An arginine in a helix of the target, a bacterial GAF domain-containing protein, lay where the heavy chain (HC) and light chain (LC) of an antibody Fv both met the antigen.

Target sequence: MNSAFENKLNGMLYSLLSWDQLAAFWTRLDTDAAWYLYAVGEAVPTQPASSEQVKTFVREIDLLLRRDHDESYCGIVYADDVNQPTFVKIYDPNNLGVSCGSSKVAILPGWVMSQVPPVDLKPLVVPASRKRWWQSLVGAQ

Starting Fv sequence: VH: EVKLQESGGGLVQPGGSLKLSCATSGFTFSSYNMYWVRQTPEKRLEWVAYISKGGSLTYYPDTVKGRFTISRDNAKNTLYLQMSRLKSEDTAMYYCARANIQYGMDYWGQGTTVTVSS VL: DIVLTQSPSSLSASLGDTITITCHASQNVNNLLSWYQQKPGNIPKLLIYKASSLFTGVPSRFSGSGSGTGFTLTISSLQPEDIATYYCQQEFSFPVTFGGGTKLEIK

Here is the predicted structure of the unmutated complex.
Amino acid sequence: MNSAFENKLNGMLYSLLSWDQLAAFWTRLDTDAAWYLYAVGEAVPTQPASSEQVKTFVREIDLLLRRDHDESYCGIVYADDVNQPTFVKIYDPNNLGVSCGSSKVAILPGWVMSQVPPVDLKPLVVPASRKRWWQSLVGAQ
Amino acid sequence: EVKLQESGGGLVQPGGSLKLSCATSGFTFSSYNMYWVRQTPEKRLEWVAYISKGGSLTYYPDTVKGRFTISRDNAKNTLYLQMSRLKSEDTAMYYCARANIQYGMDYWGQGTTVTVSS
Amino acid sequence: DIVLTQSPSSLSASLGDTITITCHASQNVNNLLSWYQQKPGNIPKLLIYKASSLFTGVPSRFSGSGSGTGFTLTISSLQPEDIATYYCQQEFSFPVTFGGGTKLEIK
Repeated sequence: MNSAFENKLNGMLYSLLSWDQLAAFWTRLDTDAAWYLYAVGEAVPTQPASSEQVKTFVREIDLLLRRDHDESYCGIVYADDVNQPTFVKIYDPNNLGVSCGSSKVAILPGWVMSQVPPVDLKPLVVPASRKRWWQSLVGAQ
Repeated sequence: EVKLQESGGGLVQPGGSLKLSCATSGFTFSSYNMYWVRQTPEKRLEWVAYISKGGSLTYYPDTVKGRFTISRDNAKNTLYLQMSRLKSEDTAMYYCARANIQYGMDYWGQGTTVTVSS
Repeated sequence: DIVLTQSPSSLSASLGDTITITCHASQNVNNLLSWYQQKPGNIPKLLIYKASSLFTGVPSRFSGSGSGTGFTLTISSLQPEDIATYYCQQEFSFPVTFGGGTKLEIK
């Protein structure tokens, strides 16, 4: 039997296809809700992040994705519910070696925002630049 | 009772600047995202700006991006719109609106009129 | 940009009638469509959010339906205070856009 986190991760998720959809999506995300912020390959959070940490993460991840996914479309952010999200899966644009829509071999997300406690996804390799980015974010708050 | 009151509108020549204010009361201002929306003389409604409750995210349509700046002072319960390089097509009634994550723009202010004419 | 096309642009109906106003979105907006009422000389007021949910204090004779690209506002048992212009609005994607409005008069 899978954890609640794994059920969400592997369940029905909807892509934010455009940057304009993503921007509008952030305005609907409740930053005061109990969000676990999980950078895959880093320590699994045991407590929800503070509202300030969630706001900072949303701002910084939006900047990072737009900078590193230099395309006219988004397509790397997925949510369980585009209106009232409780689970958000974010792929790292620098780690998209396989087409996400056509392969059963799962590329792990770079980050997950979850209202249920995450479990370790056990990635093999985490880029040093992403580790530094994450450490600067969690240390700053 | 939720209250929003805009001010700072007026008559200005093309290329001019204005700063609008929206004074709020009756709710915890710092807990709400905010919008500016305008209504043209033809009665069309147009979104103008968005700001998140902490001020960390702002968004604008292309028609005003680079000319308008939304800001907020949560200690004063006040929302602002700095408008520069105004054009005749910016002539409208300007409303502030409270953004509720669940409901959308649930409460609107009374509006302030901006007229851009030579 | 997502264009919202309202139909009709105006209509006239009798007290007690049931009327229907439509809003067509040029692209899928899921259920993130709202309806606003603006009475003559007044500010816009939220009626319906998320396509079909009534906002606080809105009479039950107002109802909304639809998802994706097609949406309907229905007003039953028309009352004199329902004289207004009605606007749909989407917030699924920036820019946030409004329909052109439907002016309702009661004859």

Numbering is sequential along each chain rather than by an antibody scheme, and residues without an HC or LC prefix belong to the target. That arginine, R28, initially lay against HC I101 and LC L32 and was hydrogen-bonded to the backbone of LC E91. All structures were generated by a model, and all effects on binding were predicted from them rather than measured. Each design was built on, and compared with, the working design, the best one up to that point.

Design 1 introduced LC S93D, and predicted affinity fell sharply. The serine, in CDR-L3, had rested against Q21, whereas the variant could not be placed reliably on the target. A carboxylate may have been unwelcome so near the acidic D20.

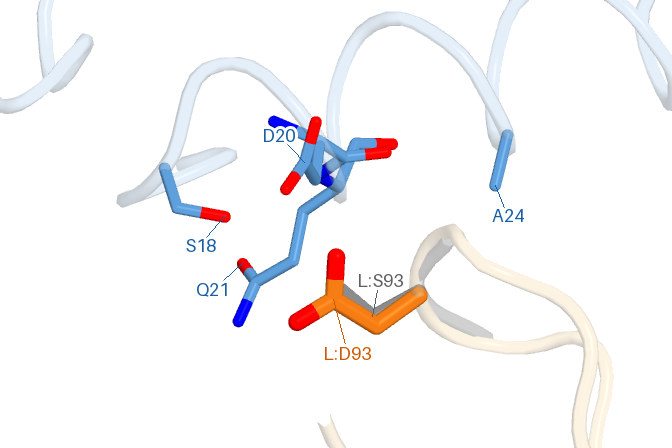
LC S93D is shown near D20 and Q21, with the old side chain gray, the new one orange and target residues blue. Each close-up shows one of several predicted models, with close polar atoms joined by dashes; a bond that most other predictions lack is treated as absent in the text.

Design 2, with HC L57S, HC I101L and LC F92Y, was a far poorer predicted binder. The original side chains had contacted R59, R28/D30 and Q21/V82, respectively. No dependable complex emerged, and the loss could not be assigned to any one substitution.

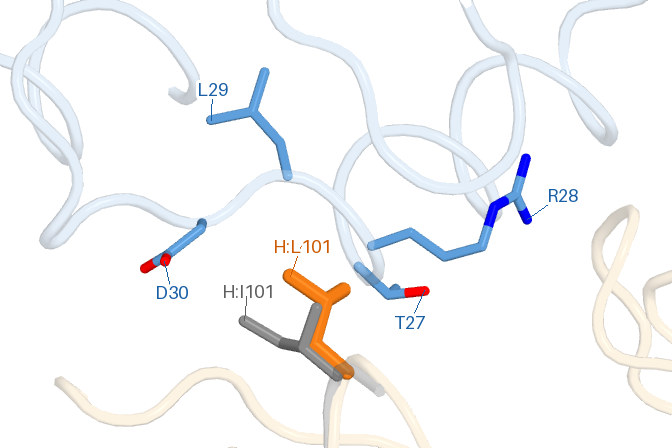
HC I101L is shown near R28 and D30, with the variant overlaid on the earlier design's pose.

Design 3 combined HC Y50S, LC K50H and LC F92S and was much less likely to bind, by the model. It removed the rings lying against T27 and Q21/V82, along with the lysine hydrogen-bonded to Q84. Its binding mode was uncertain, but serines would plausibly leave gaps where the rings had been.

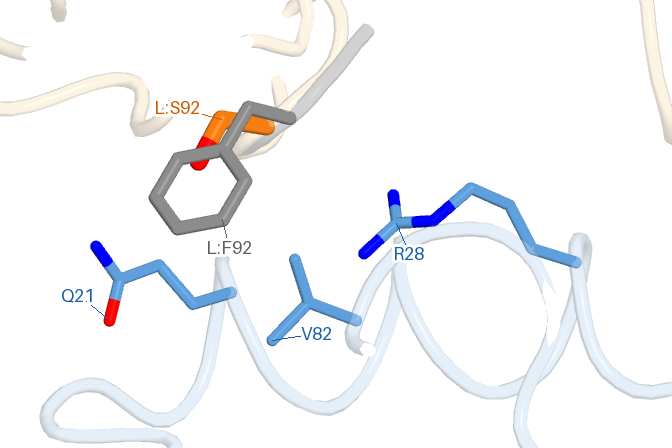
LC F92S is shown with Q21, R28 and V82.

With HC Y50S, HC K53W and LC K50Y, design 4 was predicted to bind far more weakly. Besides giving up the ring on T27 and the lysine at Q84, it removed the charge behind the CDR-H2 salt bridge to D32. No credible structure was available to separate these effects.

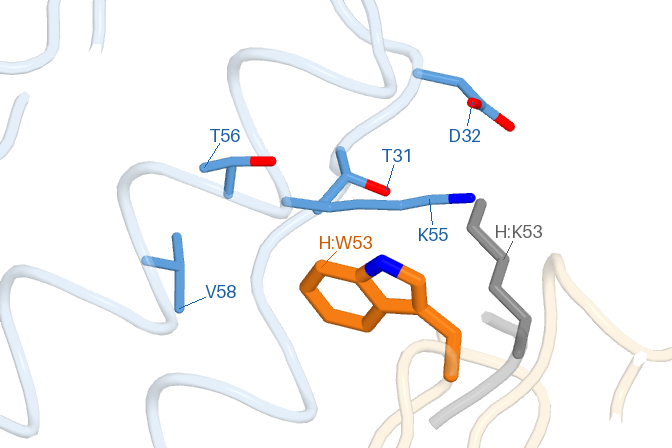
HC K53W is shown with T31, D32 and K55.

Design 5 carried HC Y50W, HC S56T and LC F94L, and predicted affinity fell. The tryptophan still covered T27, and the threonine only grazed E52, K55 and R59, much as the serine had grazed R59. The leucine kept the main-chain hydrogen bond with D20 and contact with A23 and A24, but lost the packing on D20 and T27. HC I101 also slipped off R28. Looser packing may have contributed, though no substitution was isolated.

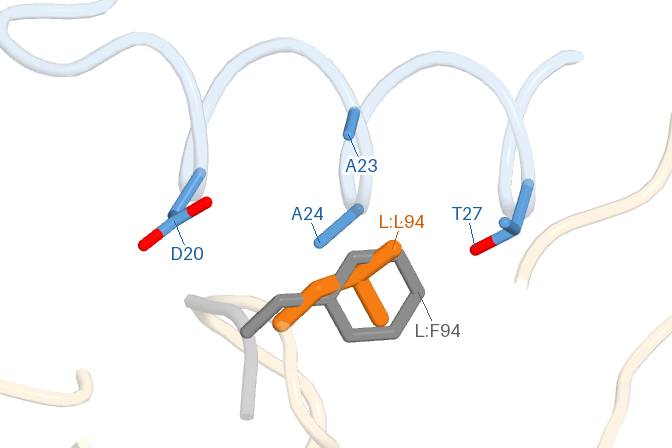
LC F94L is shown with D20, A23, A24 and T27.

In design 6, HC I101N, LC N30L and LC S93Y were together predicted to be very harmful. A polar amide replaced the isoleucine on R28 and D30, leucine replaced an asparagine at the fringe of V82, and a large ring replaced the serine at Q21. Lost nonpolar contact or crowding was possible, but the complex was too uncertain to tell.

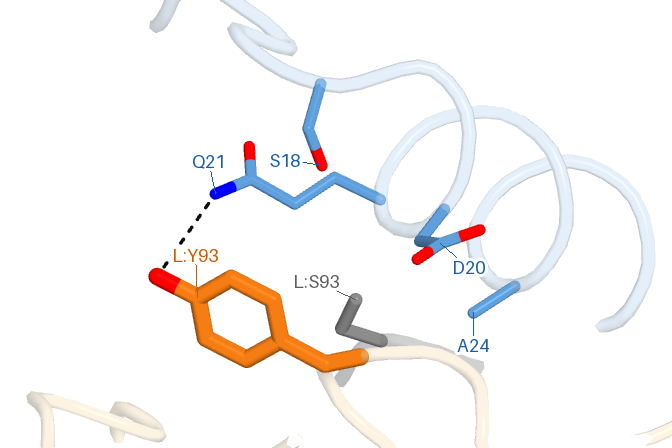
LC S93Y is shown with S18, D20, Q21 and A24.

Design 7 brought together HC Y50N, HC Y59G and LC F92L and was a much poorer predicted binder, with no settled orientation. Both tyrosines had lain on T27, HC Y59 also covered A23, and the phenylalanine had met Q21 and V82. Stripping these rings probably removed much of the surface that fitted the helix.

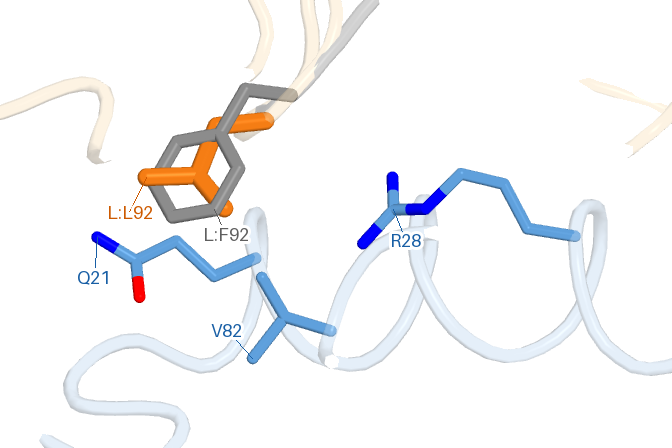
LC F92L is shown with Q21, R28 and V82.

Design 8 introduced LC F94H alone, and predicted affinity rose. Histidine preserved the main-chain bond with D20 and the packing on D20, A23 and A24, while its contact with T27 disappeared, as did that of HC L57 with R59. The contacts did not explain the gain, although a flat, more polar ring might suit the neighborhood of an aspartate. This became the working design.

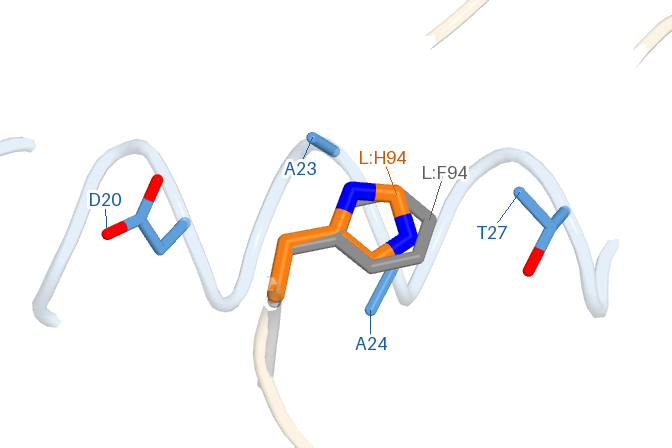
LC F94H is shown with D20, A23, A24 and T27.

Design 9 added HC Q102F and LC S93Y and was far less likely to bind, by the model, which found no convincing complex. The CDR-H3 glutamine had made no lasting target contact, while the serine had touched Q21. Every replacement of LC S93 had now accompanied a large loss, suggesting little room there, though only aspartate was tested alone.

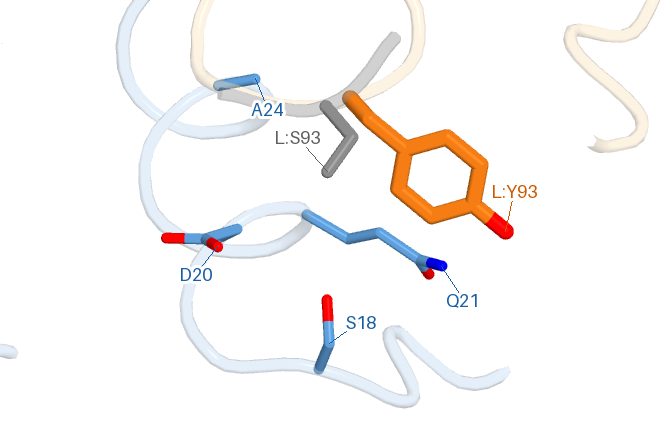
LC S93Y is shown near D20 and Q21, with the variant superimposed on the earlier design's pose.

Design 10, bearing HC N33Q, LC N30D and LC E91D, was predicted to bind more tightly. In CDR-H1, the asparagine had only brushed T27, whereas the longer glutamine hydrogen-bonded to its backbone. LC D30 stayed peripheral near V82, and LC D91 retained the bond from its own backbone to R28. LC K50 lost its hydrogen bond to Q84. The glutamine's reach was a plausible but unisolated cause, and all three substitutions were carried forward.

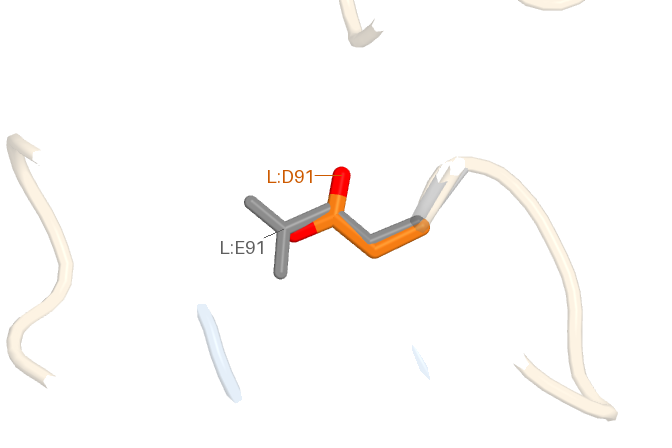
LC E91D is shown with no target residue near enough to be drawn.

HC G55S and HC S56E, in design 11, were jointly predicted to be helpful. HC position 55 stayed clear of the target, while the glutamate extended the serine's contact with R59 to include K55. Neighboring HC L57 gained packing on W26 and V58. An acidic side chain should suit this basic patch, though no salt bridge was seen, and the leucine's nonpolar contacts may also have mattered. Both substitutions entered the working design.

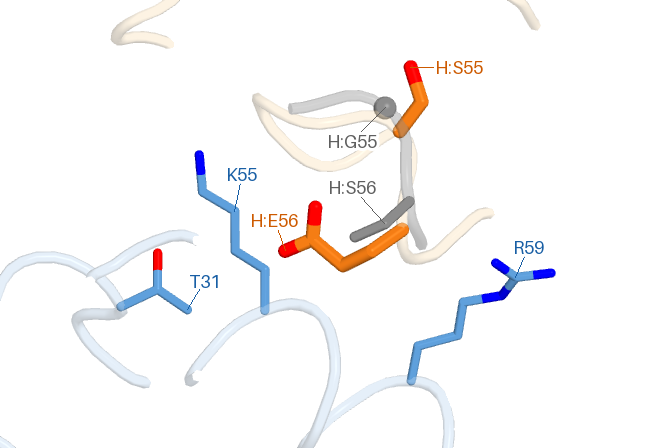
HC S56E and HC G55S are shown with T31, K55 and R59.

For design 12, with HC I101W and LC L32Y, predicted affinity fell steeply. The tryptophan kept R28 and D30, reached L29 and Q84, and hydrogen-bonded to D30. The tyrosine stayed on R28 but traded N83 for V82, bonding to its backbone, and HC K53 gained a hydrogen bond to T31. These richer contacts did not account for the loss, though bulky rings may have strained the fit around R28.

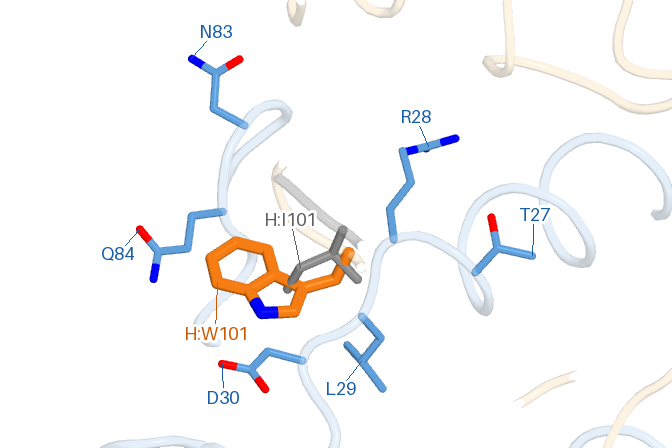
HC I101W is shown with R28, L29, D30 and Q84.

In design 13, LC D30G, LC N31S and LC F92Y were predicted to be harmless overall, but offered no gain and were not kept. The CDR-L1 substitutions gave up faint contacts with V82 and N83, while tyrosine lay on Q21 as phenylalanine had. That loop edge seemed to contribute little, and the tyrosine alone seemed unlikely to explain design 2.

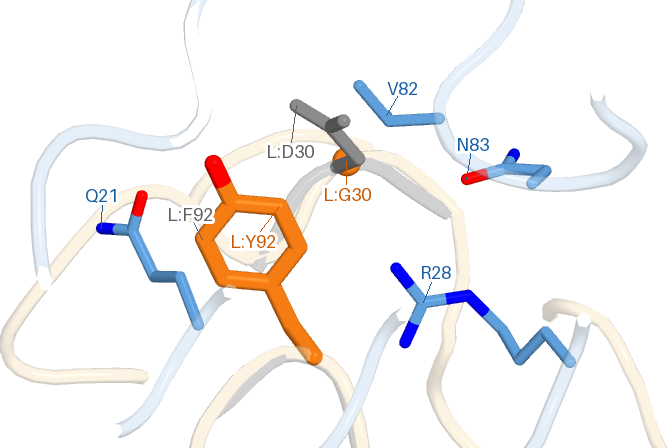
LC F92Y and LC D30G are shown with Q21, R28, V82 and N83.

Design 14 introduced HC K53R, and predicted affinity was essentially unchanged. Arginine preserved the salt bridge to D32 and added a hydrogen bond to T31, but placed its charge close to K55, against which the lysine had packed. Attraction and repulsion may have offset each other, and the working design kept lysine.

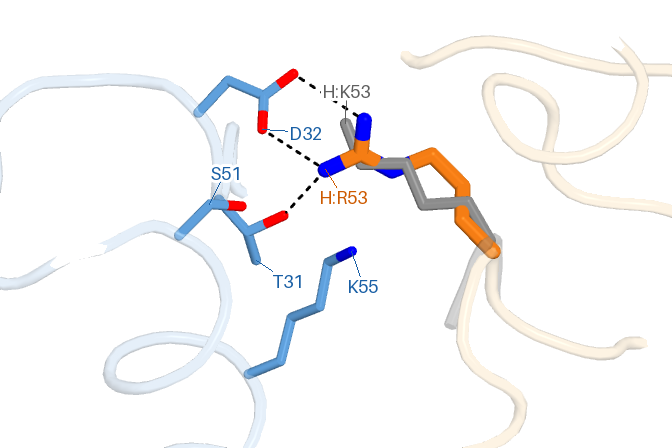
HC K53R is shown with T31, D32 and K55.

With LC K50H, design 15 was predicted to bind about as tightly as the working design, which was retained. The CDR-L2 lysine had by then only skimmed Q84, whereas histidine lay against N83 and hydrogen-bonded to it. A bond at this polar edge perhaps did little more than replace one to water.

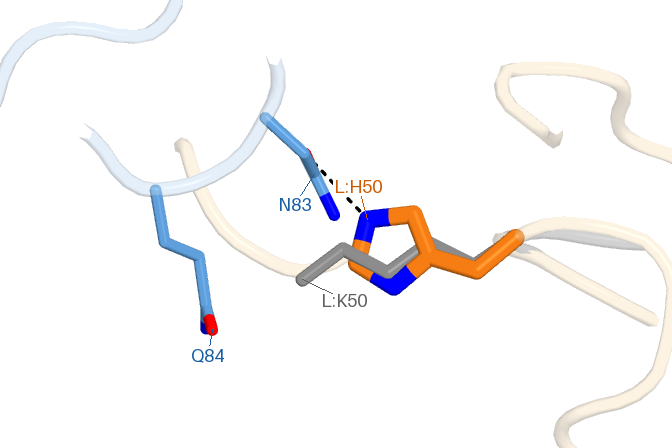
LC K50H is shown with N83 and Q84.

Design 16 paired HC L57F with LC F92S and was a poorer predicted binder. The new phenylalanine kept the leucine's contacts with W26 and V58 and added R59 and D62. The serine exchanged firm packing on Q21 for glancing contact with Q21, A24 and R28. Losing that ring was a plausible cause, consistent with designs 3 and 7, but a cost from HC F57 could not be excluded.

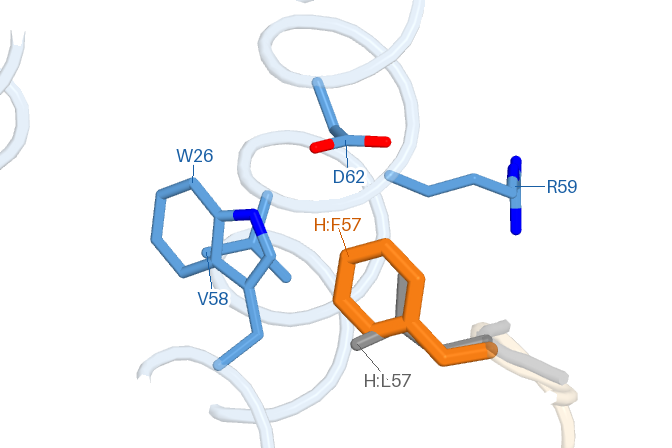
HC L57F is shown with W26, V58, R59 and D62.

The best overall was design 11, which carried HC N33Q, HC G55S, HC S56E, LC N30D, LC E91D and LC F94H. It had a confidently modeled interface and was predicted to bind far more tightly than the starting Fv.

Final Fv sequence: VH: EVKLQESGGGLVQPGGSLKLSCATSGFTFSSYQMYWVRQTPEKRLEWVAYISKGSELTYYPDTVKGRFTISRDNAKNTLYLQMSRLKSEDTAMYYCARANIQYGMDYWGQGTTVTVSS VL: DIVLTQSPSSLSASLGDTITITCHASQNVDNLLSWYQQKPGNIPKLLIYKASSLFTGVPSRFSGSGSGTGFTLTISSLQPEDIATYYCQQDFSHPVTFGGGTKLEIK

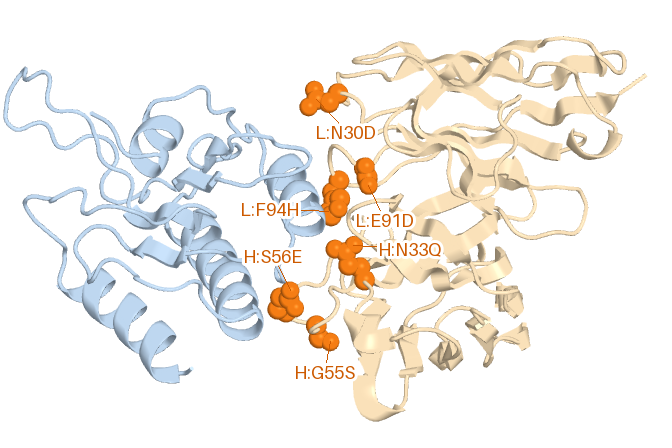
The final complex is shown with the target pale blue, the binder pale orange and side chains differing from the start as orange spheres.

The predictions favored close coverage of the D20–R28 helix: tyrosines at HC 50 and 59 over T27, glutamine at HC 33 reaching its backbone, and histidine at LC 94 against D20, A23 and A24. Beside Q21, they favored an aromatic ring at LC 92 and a small, neutral serine at LC 93. R28 was best served by medium-sized aliphatic residues, HC I101 and LC L32, together with the backbone of LC 91. In CDR-H2, the preferred arrangement was a positive charge at HC 53 for D32, glutamate at HC 56 beside K55 and R59, and leucine at HC 57 on W26 and V58.

The predictions argued against aspartate or tyrosine at LC 93, loss of the rings over T27 and Q21, and paired bulky aromatics around R28, although most of this evidence came from combined substitutions. Extra contacts alone did not ensure higher predicted affinity, and an added hydrogen bond to T31 or N83 brought no net benefit.